# Designing a minibinder against ribosomal protein uL10

How can a small helical protein cover a surface where greasy side chains lie among charged ones? It must shield the hydrocarbon from water without stranding a charge. That is the problem posed by this mostly helical site on large ribosomal subunit protein uL10 from Synechococcus sp.

Target sequence: MGRTLESKQQIVEELKQLLGEAEMALVLDYQGLSIKEMSDLRTRLQAANGVCKVTKNTLMRRAIDGDSAWSNLDSLLTGTNAFVLVKGDVGGAVKAVQAFQKDTKKSETKGGLFEGKLLSQDEIKAIGDLPSKEALMAQIAGAINAVATKVAVGINEVPSGLARALKQHAESGEG

Starting binder, with two helices and 65 residues: SKEEDEELYRQLAILRRRRRRLIRRIRREGGDTPRGREQIRALSNLVRSITRVMRYLEFYARLRQ

Co-folded model of the target and the binder:
């Protein structure tokens, strides 16, 4: 009996530590997921530095008690939940969860929290649709390298042709 | 995180400066040459990168509000 109480206290302490580091939480309905499927989800989340914890809502309520950054999570603590806690690559974590849900056709995202604010389903989708920071940096590096050009020896100015090309680019307004 | 977004803001400033310089170079050297067309393609890549970075930063700035 003392070990069971100490075990629950250890779980609550672990959750508090994870919440202190996390920027986002996703709350998933994990009903019907096998141990294999949960292991798959955890593996997919590793690249995004995401941790998946299955725990009772009462333990999570104890972990967020008195924590203004996470108190809004309480509204999602119904039914049986898996909690995805993410530091850093929130977009990658959403993509990993969505890919997992597509492959298994199980588990729904009940909601999430980002920096203290409840996320709508549209906001969760948008987070997953945005490129990762790593993808942006790779694209930036590629764009910078493509601009690196050798010095041209041409002396002639062609203002009218140049102006037309730049105007065409600017009028498209996209990228 | 906010620290990661700061790096993207720095990269955005670099991209915008490079876009400005590339526009001036194309204006000076002409867009109707093989080099000019290559530079216009590079400009298109810069604009796309700027747009993607701005969308990312704008979304998270709004979400944090």
């Amino acid at each position: 009996m003392g070990r069971t109480l100490e075990s629950k206290q250890q779980i609550v302490e672990e959750l508090k530590q994870l919440l202190g580091e996390a920027e986002m939480a996703l709350v998933l309905d994990y009903q019907g997921l096998s141990i294999k499927e949960m292991s798959d989800l955890r593996t997919r989340l590793q690249a995004a530095n995401g941790v998946c914890k299955v725990t009772k809502n009462t333990l999570m309520r104890r972990a967020i008690d008195g924590d203004s950054a996470w108190s809004n999570l309480d509204s999602l603590l119904t039914g049986t939940n898996a909690f995805v806690l993410v530091k850093g690559d929130v977009g990658g974590a959403v993509k990993a969860v969505q890919a997992f849900q597509k492959d298994t056709k199980k588990s729904e995202t009940k909601g999430g929290l980002f920096e203290g604010k409840l996320l709508s389903q549209d906001e969760i989708k948008a987070i997953g649709d945005l490129p990762s920071k790593e993808a942006l940096m790779a694209q930036i590096a590629g764009a910078i390298n493509a601009v690196a050009t050798k010095v041209a020896v041409g002396i002639n100015e062609v203002p009218s042709g140049l102006a037309r090309a730049l105007k065409q680019h600017a009028e498209s307004g996209e990228g | 995180s906010k620290e990661e977004d700061e790096e993207l803001y720095r990269q955005l400033a670099i991209l915008r400066r490079r876009r400005r310089r590339l526009i001036r170079r194309i204006r000076r050297e002409g867009g109707d040459t093989p080099r000019g067309r290559e530079q216009i393609r590079a400009l298109s890549n810069l604009v796309r990168s700027i747009t993607r970075v701005m969308r990312y930063l704008e979304f998270y700035a709004r979400l944090r509000q």

All structures and binding outcomes here are computed, not measured. Each candidate adds mutations to the current lead, initially the starting binder, and is compared with it. Mutations always belong to the binder.

## 1. L8M and R18L

What do L8M and R18L do in helix 1?

Prediction: Computed binding goes down sharply. In the current lead, Leu8 rests against target Lys133, Leu136 and Met137, while Arg18 grazes Ile144 and Val147. The candidate has no reliable pose, leaving the cause unclear.

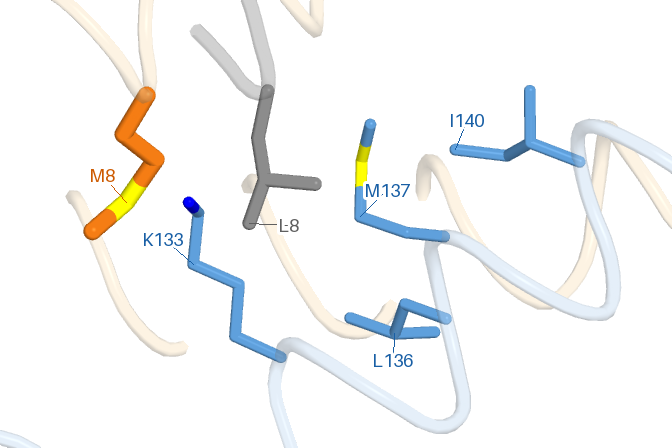
L8M (old side chain gray, new orange) is overlaid on the earlier pose beside target Lys133, Leu136, Met137 and Ile140 (blue). Each close-up shows one of several predicted models, with close polar atoms joined by dashes; some don't hold up in repeat predictions, and the text doesn't count them.

## 2. A42D and F59I

How does helix 2 respond to A42D and F59I?

Prediction: Computed binding goes down. Ala42 packs against target Val147, which Asp42 only brushes. Phe59 spans target Ala126, Ile127 and Leu130, but Ile59 keeps just Leu130. Either a charge beside hydrocarbon or the loss of a broad ring could be responsible.

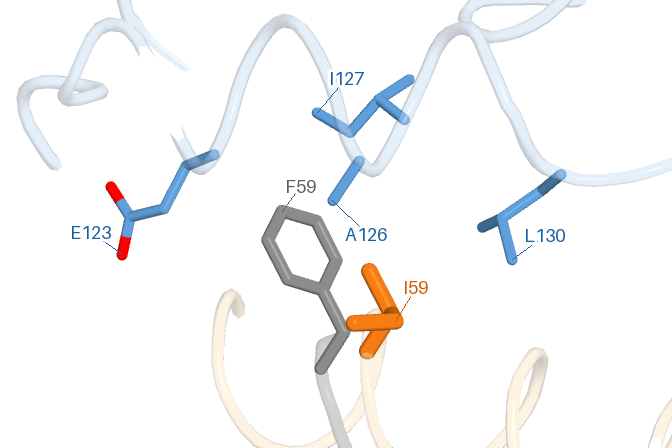
F59I is shown with target Glu123, Ala126, Ile127 and Leu130.

## 3. R35E and L43I

What follows from R35E and L43I in helix 2?

Prediction: The pair lowers computed binding. Glu35 loses arginine's faint touch on target Val151, and Ile43, unlike leucine, grazes Val147. The binder shifts, gaining contacts with target Lys150 and Val151 while helix 1 loses packing on Lys133, Leu136 and Ile140, possibly a poor trade.

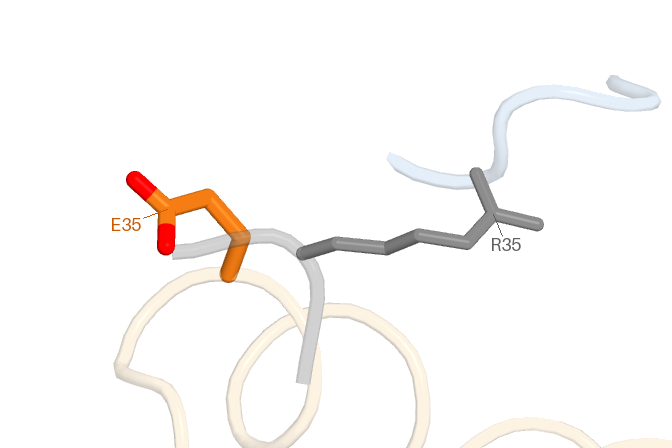
R35E is shown with the old binder overlaid on the new pose and no target residue close enough to draw.

## 4. E4Q and I26Q

What happens when E4Q and I26Q put glutamines in helix 1?

Prediction: Down goes computed binding. Glu4 lies against target Lys133, whereas Gln4 hydrogen-bonds to Gln168 in a shifted pose. Neither residue at position 26 holds a contact. Binder Gln11 and Leu15 leave target Ile140, which may outweigh the contacts gained elsewhere.

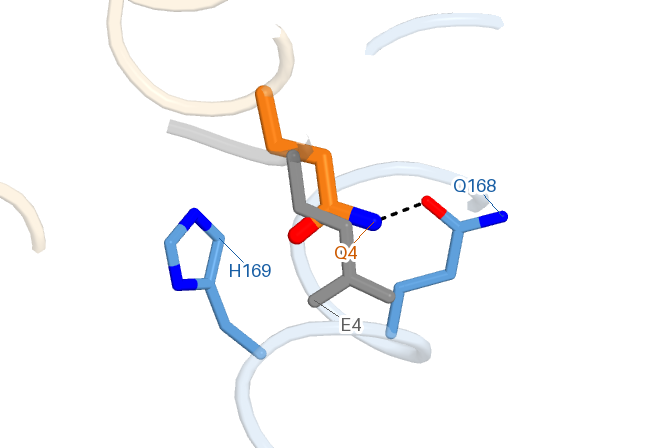
E4Q appears near target Gln168 and His169, with the old binder overlaid on the new pose.

## 5. R35E and L43R

How do R35E and L43R fare in helix 2?

Prediction: Computed binding goes up, and this candidate becomes the current lead. The pose shifts and the faint touch of Arg35 on target Val151 disappears. Neither Glu35 nor Arg43 steadily touches the target, so contacts do not explain the gain. Comparison with candidate 3 does favor arginine over isoleucine at position 43 when Glu35 is present.

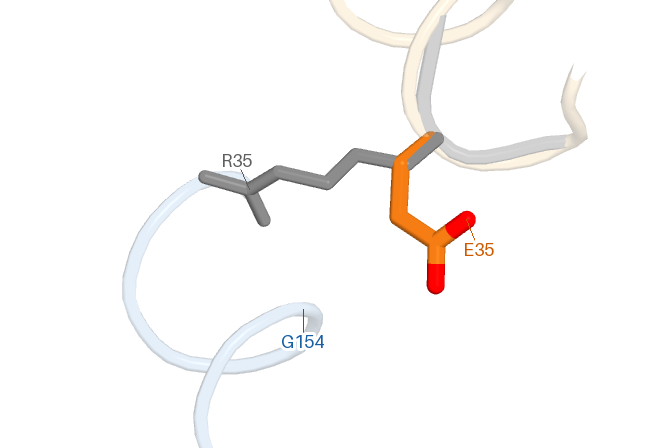
R35E appears near target Gly154, with the old binder overlaid on the new pose.

## 6. Q11M and R28F

What comes of making helix 1 greasier with Q11M and R28F?

Prediction: Computed binding drops. Met11 keeps glutamine's packing on target Met137 and Ile140 and adds Pro159 and Leu162. Position 28 stays off the interface. However, the binder moves, and its Ser49 loses a hydrogen bond to target Gln139 while Leu8 leaves Met137. Extra packing in one place may cost fit in another.

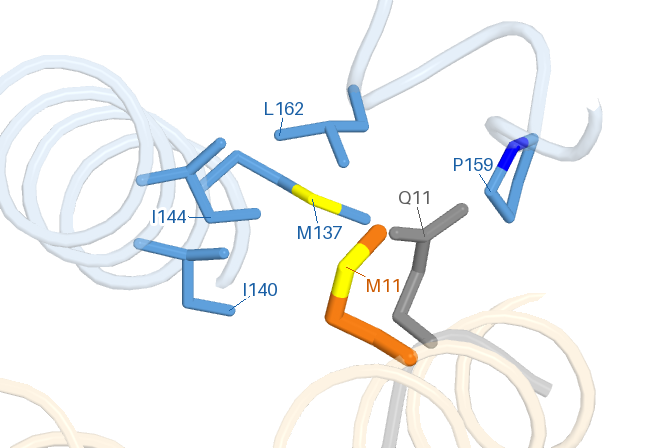
Q11M is shown among target Met137, Ile140, Ile144, Pro159 and Leu162.

## 7. R24L and Y60I

What is the effect of R24L in helix 1 with Y60I in helix 2?

Prediction: Computed binding falls. Position 24 makes no steady contact either way. Tyr60 reaches target Val90 and Phe114, but the shorter Ile60 keeps only Phe114, and binder Leu63 loses Leu119 as the pose shifts. The ring's reach probably matters.

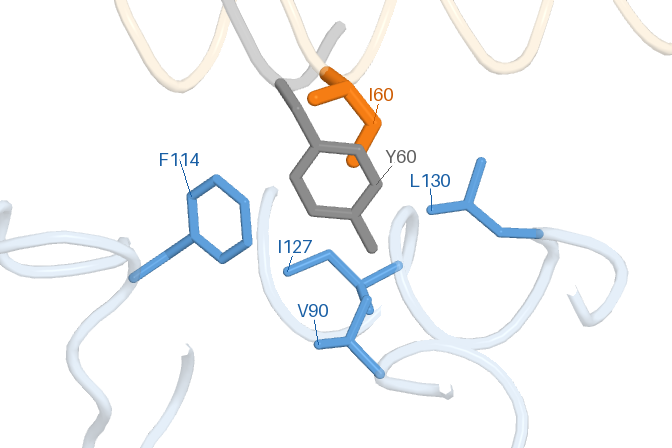
Y60I is shown with target Val90, Phe114, Ile127 and Leu130.

## 8. L8R and A42P

Where do L8R in helix 1 and A42P in helix 2 take the design?

Prediction: Computed binding goes far down, with no dependable pose. Arginine brings positive charge to where Leu8 meets target Lys133, Leu136 and Met137. Proline replaces Ala42, which now lies against target Lys150, and may distort the helix. Either could be enough.

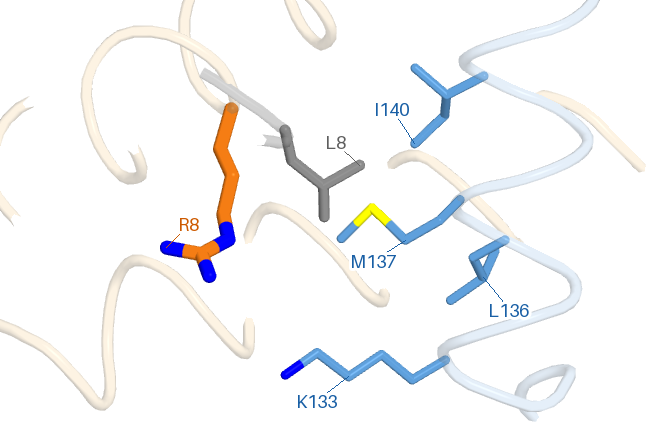
L8R is shown with target Lys133, Leu136, Met137 and Ile140.

## 9. R28M and E38D

What do R28M in helix 1 and E38D in helix 2 change?

Prediction: Computed binding holds about level, so the current lead stays. Position 28 remains out of contact. Asp38 packs on target Lys150 as Glu38 does and adds a salt bridge in a shifted pose. Water competes for exposed charges, which may limit the benefit.

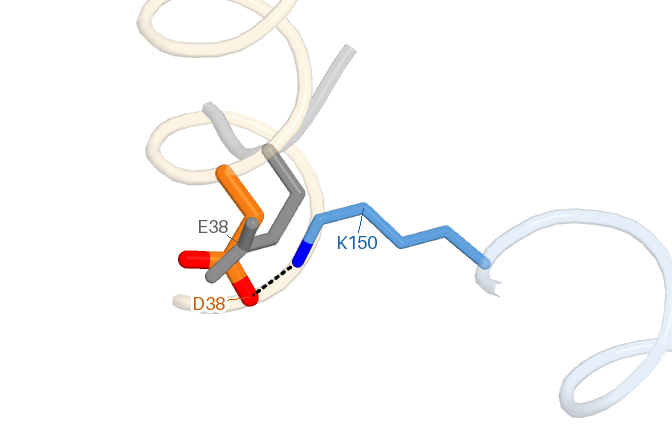
E38D is shown beside target Lys150.

## 10. R62A and R64L

What if R62A and R64L remove arginines from the end of helix 2?

Prediction: Computed binding falls steeply, and no pose is convincing. Arg62 has no steady partner, but Arg64 packs on target Phe114 and forms a salt bridge with Glu115. Leucine cannot pair with that charge, making R64L the likelier cause.

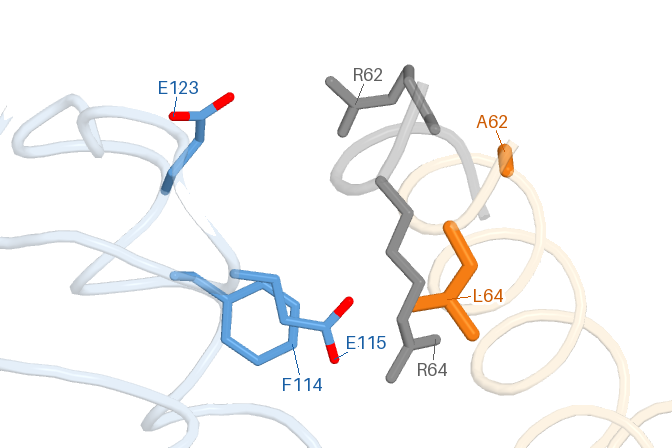
R64L and R62A are overlaid on the earlier pose near target Phe114, Glu115 and Glu123.

## 11. Y60G and L63V

How does helix 2 respond to the smaller residues of Y60G and L63V?

Prediction: The result is a large drop in computed binding, without a trustworthy pose. In the current lead, Tyr60 covers target Val90 and Phe114, and Leu63 meets Phe114, Leu119 and Glu123. Shrinking both probably uncovers this patch, and glycine may also loosen the helix.

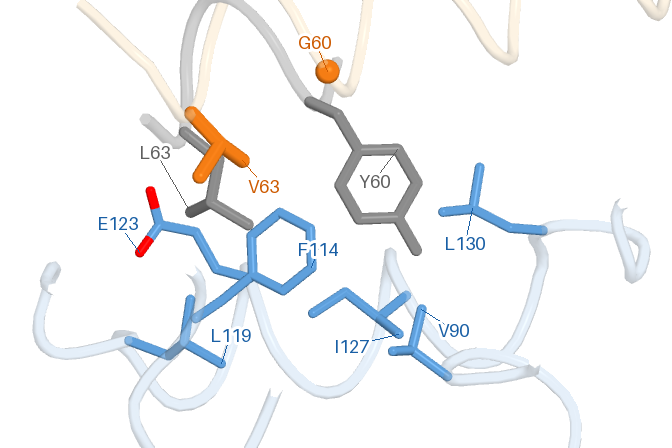
L63V and Y60G are shown with target Val90, Phe114, Leu119, Glu123, Ile127 and Leu130.

## 12. L8M and F59L

What do L8M in helix 1 and F59L in helix 2 do together?

Prediction: They bring computed binding down. Met8 keeps target Leu136 but loses leucine's contacts with Lys133 and Met137. Leu59 keeps target Ala126, Ile127 and Leu130 but misses Glu123, which Phe59 reaches in the current lead. Both swaps stay hydrophobic, so shape seems to count too.

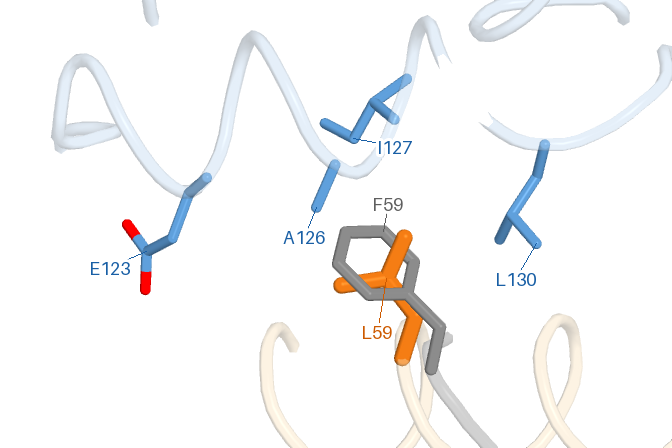
F59L is shown with target Glu123, Ala126, Ile127 and Leu130.

## 13. E38Q and V53A

What happens with E38Q and V53A in helix 2?

Prediction: Computed binding goes down heavily, and the pose becomes uncertain. Glutamine removes the negative charge of Glu38 beside target Lys150, while alanine trims the branch that Val53 sets against Ile140. Lost attraction, a packing gap or both may be at work.

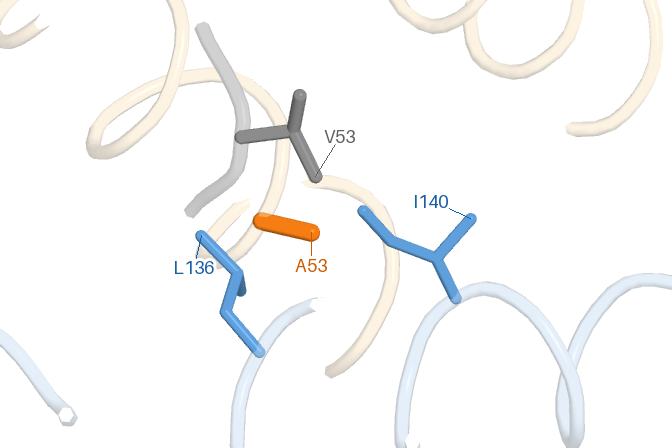
V53A is shown with target Leu136 and Ile140.

## 14. R18D and Y56F

How do R18D in helix 1 and Y56F in helix 2 fare?

Prediction: Computed binding plunges, leaving no credible pose. Aspartate puts a short, charged side chain where Arg18 skims the nonpolar target residues Ile144 and Val147, plausibly a mismatch. Phenylalanine keeps the ring that Tyr56 lays on target Leu136, but the lost hydroxyl could also matter.

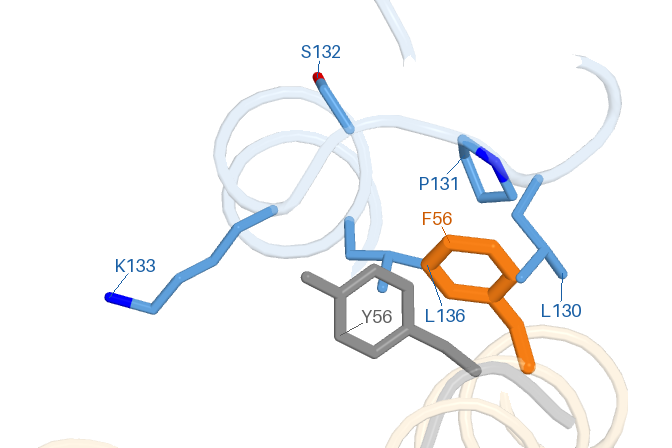
Y56F is overlaid on the earlier pose near target Leu130, Pro131, Ser132, Lys133 and Leu136.

## 15. S49N and F59V

What follows from S49N and F59V in helix 2?

Prediction: Computed binding is much lower, with no settled pose. Ser49 hydrogen-bonds to target Gln139, and the larger asparagine may not fit there. Valine probably covers less of target Ala126, Ile127 and Leu130 than Phe59 does.

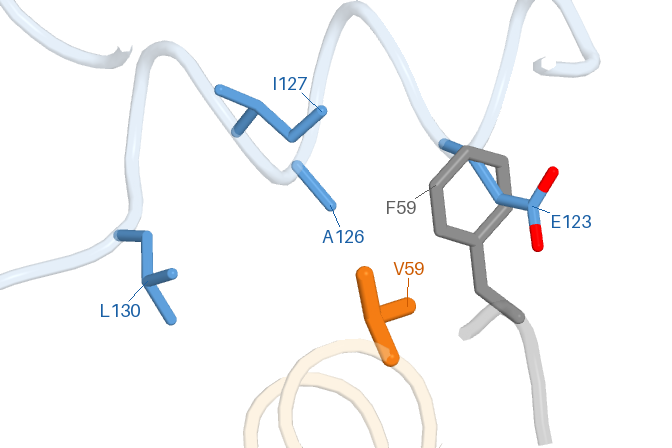
F59V is shown with target Glu123, Ala126, Ile127 and Leu130.

## 16. E4M and R18I

What do the nonpolar mutations E4M and R18I do in helix 1?

Prediction: Computed binding goes down a long way, and no reliable pose emerges. Methionine removes the charge of Glu4 beside target Lys133. Isoleucine looks suited to target Ile144 and Val147, which Arg18 grazes, although its branching near the backbone is less favorable in a helix. The cause remains open.

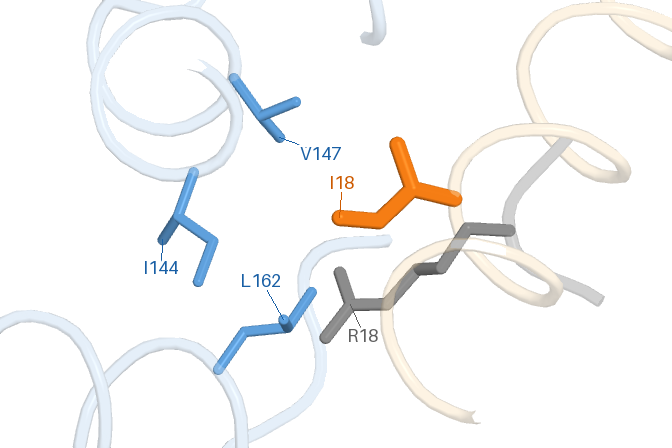
R18I is shown with target Ile144, Val147 and Leu162.

## 17. R18L and R21M

What do the nonpolar mutations R18L and R21M do in helix 1?

Prediction: Computed binding rises, making this the current lead. Where Arg18 only skims the surface, Leu18 packs on target Ile144, Leu162 and Leu166. Met21 reaches target Val153, whereas Arg21 has no steady contact. As the pose shifts, binder Ile14 meets Leu162, and binder Arg25 gains a salt bridge to Glu157 and a hydrogen bond to the Ala152 backbone. Wider hydrophobic coverage plausibly helps, but R18L also appears in candidate 1, so it cannot take the credit alone.

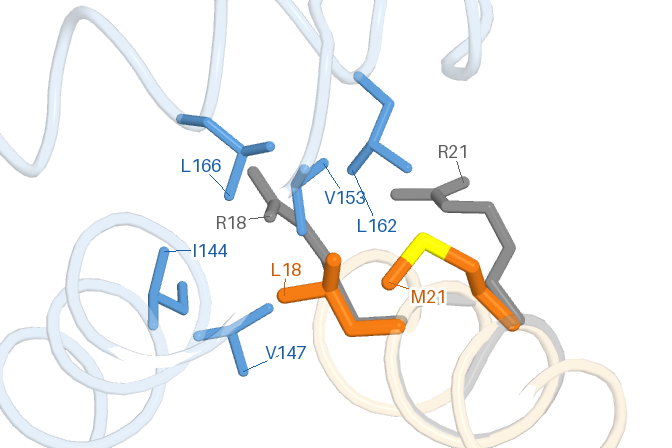
R18L and R21M appear with target Ile144, Val147, Val153, Leu162 and Leu166, with the old binder overlaid on the new pose.

## What this target wants

Candidate 17 is the best design, carrying R35E and L43R forward alongside R18L and R21M. Its computed binding is far above that of the starting binder, and its interface is predicted with confidence.

Final sequence: SKEEDEELYRQLAILRRLRRMLIRRIRREGGDTPEGREQIRARSNLVRSITRVMRYLEFYARLRQ

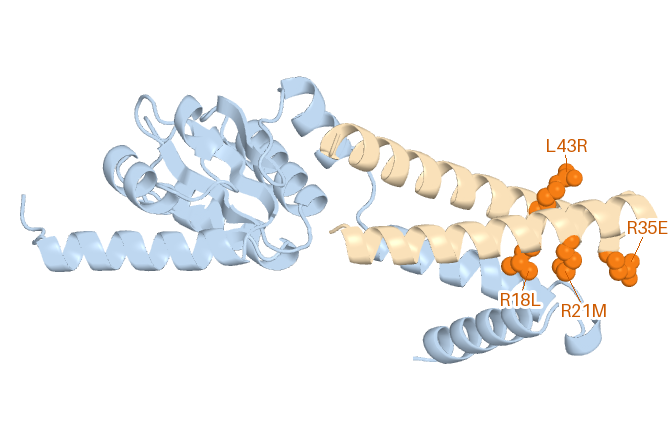
The final complex shows the target in pale blue, the binder in pale orange and the side chains changed from the start as orange spheres.

With mutations always paired, single-position preferences remain inferences. In binder helix 1, the predictions favor leucine at position 8 against target Leu136 and Met137, Leu15 on Ile140 and Ile144, and nonpolar Leu18 and Met21 extending the cover to Leu162, Leu166 and Val153.

In helix 2, they favor Val53 on target Ile140, aromatic rings at positions 56, 59 and 60, and Leu63 against Phe114 and Leu119. Polar partners complete the interface: binder Ser49 and Arg52 with target Gln139, Arg64 with Glu115, Arg25 with Glu157, and an acid at position 38 near Lys150.

The predictions argue against shrinking the packing residues of helix 2, placing proline or glycine within it, introducing charge against hydrophobic patches, or stripping it from positions 4, 38 and 64. New contacts appear most useful when the existing ones survive.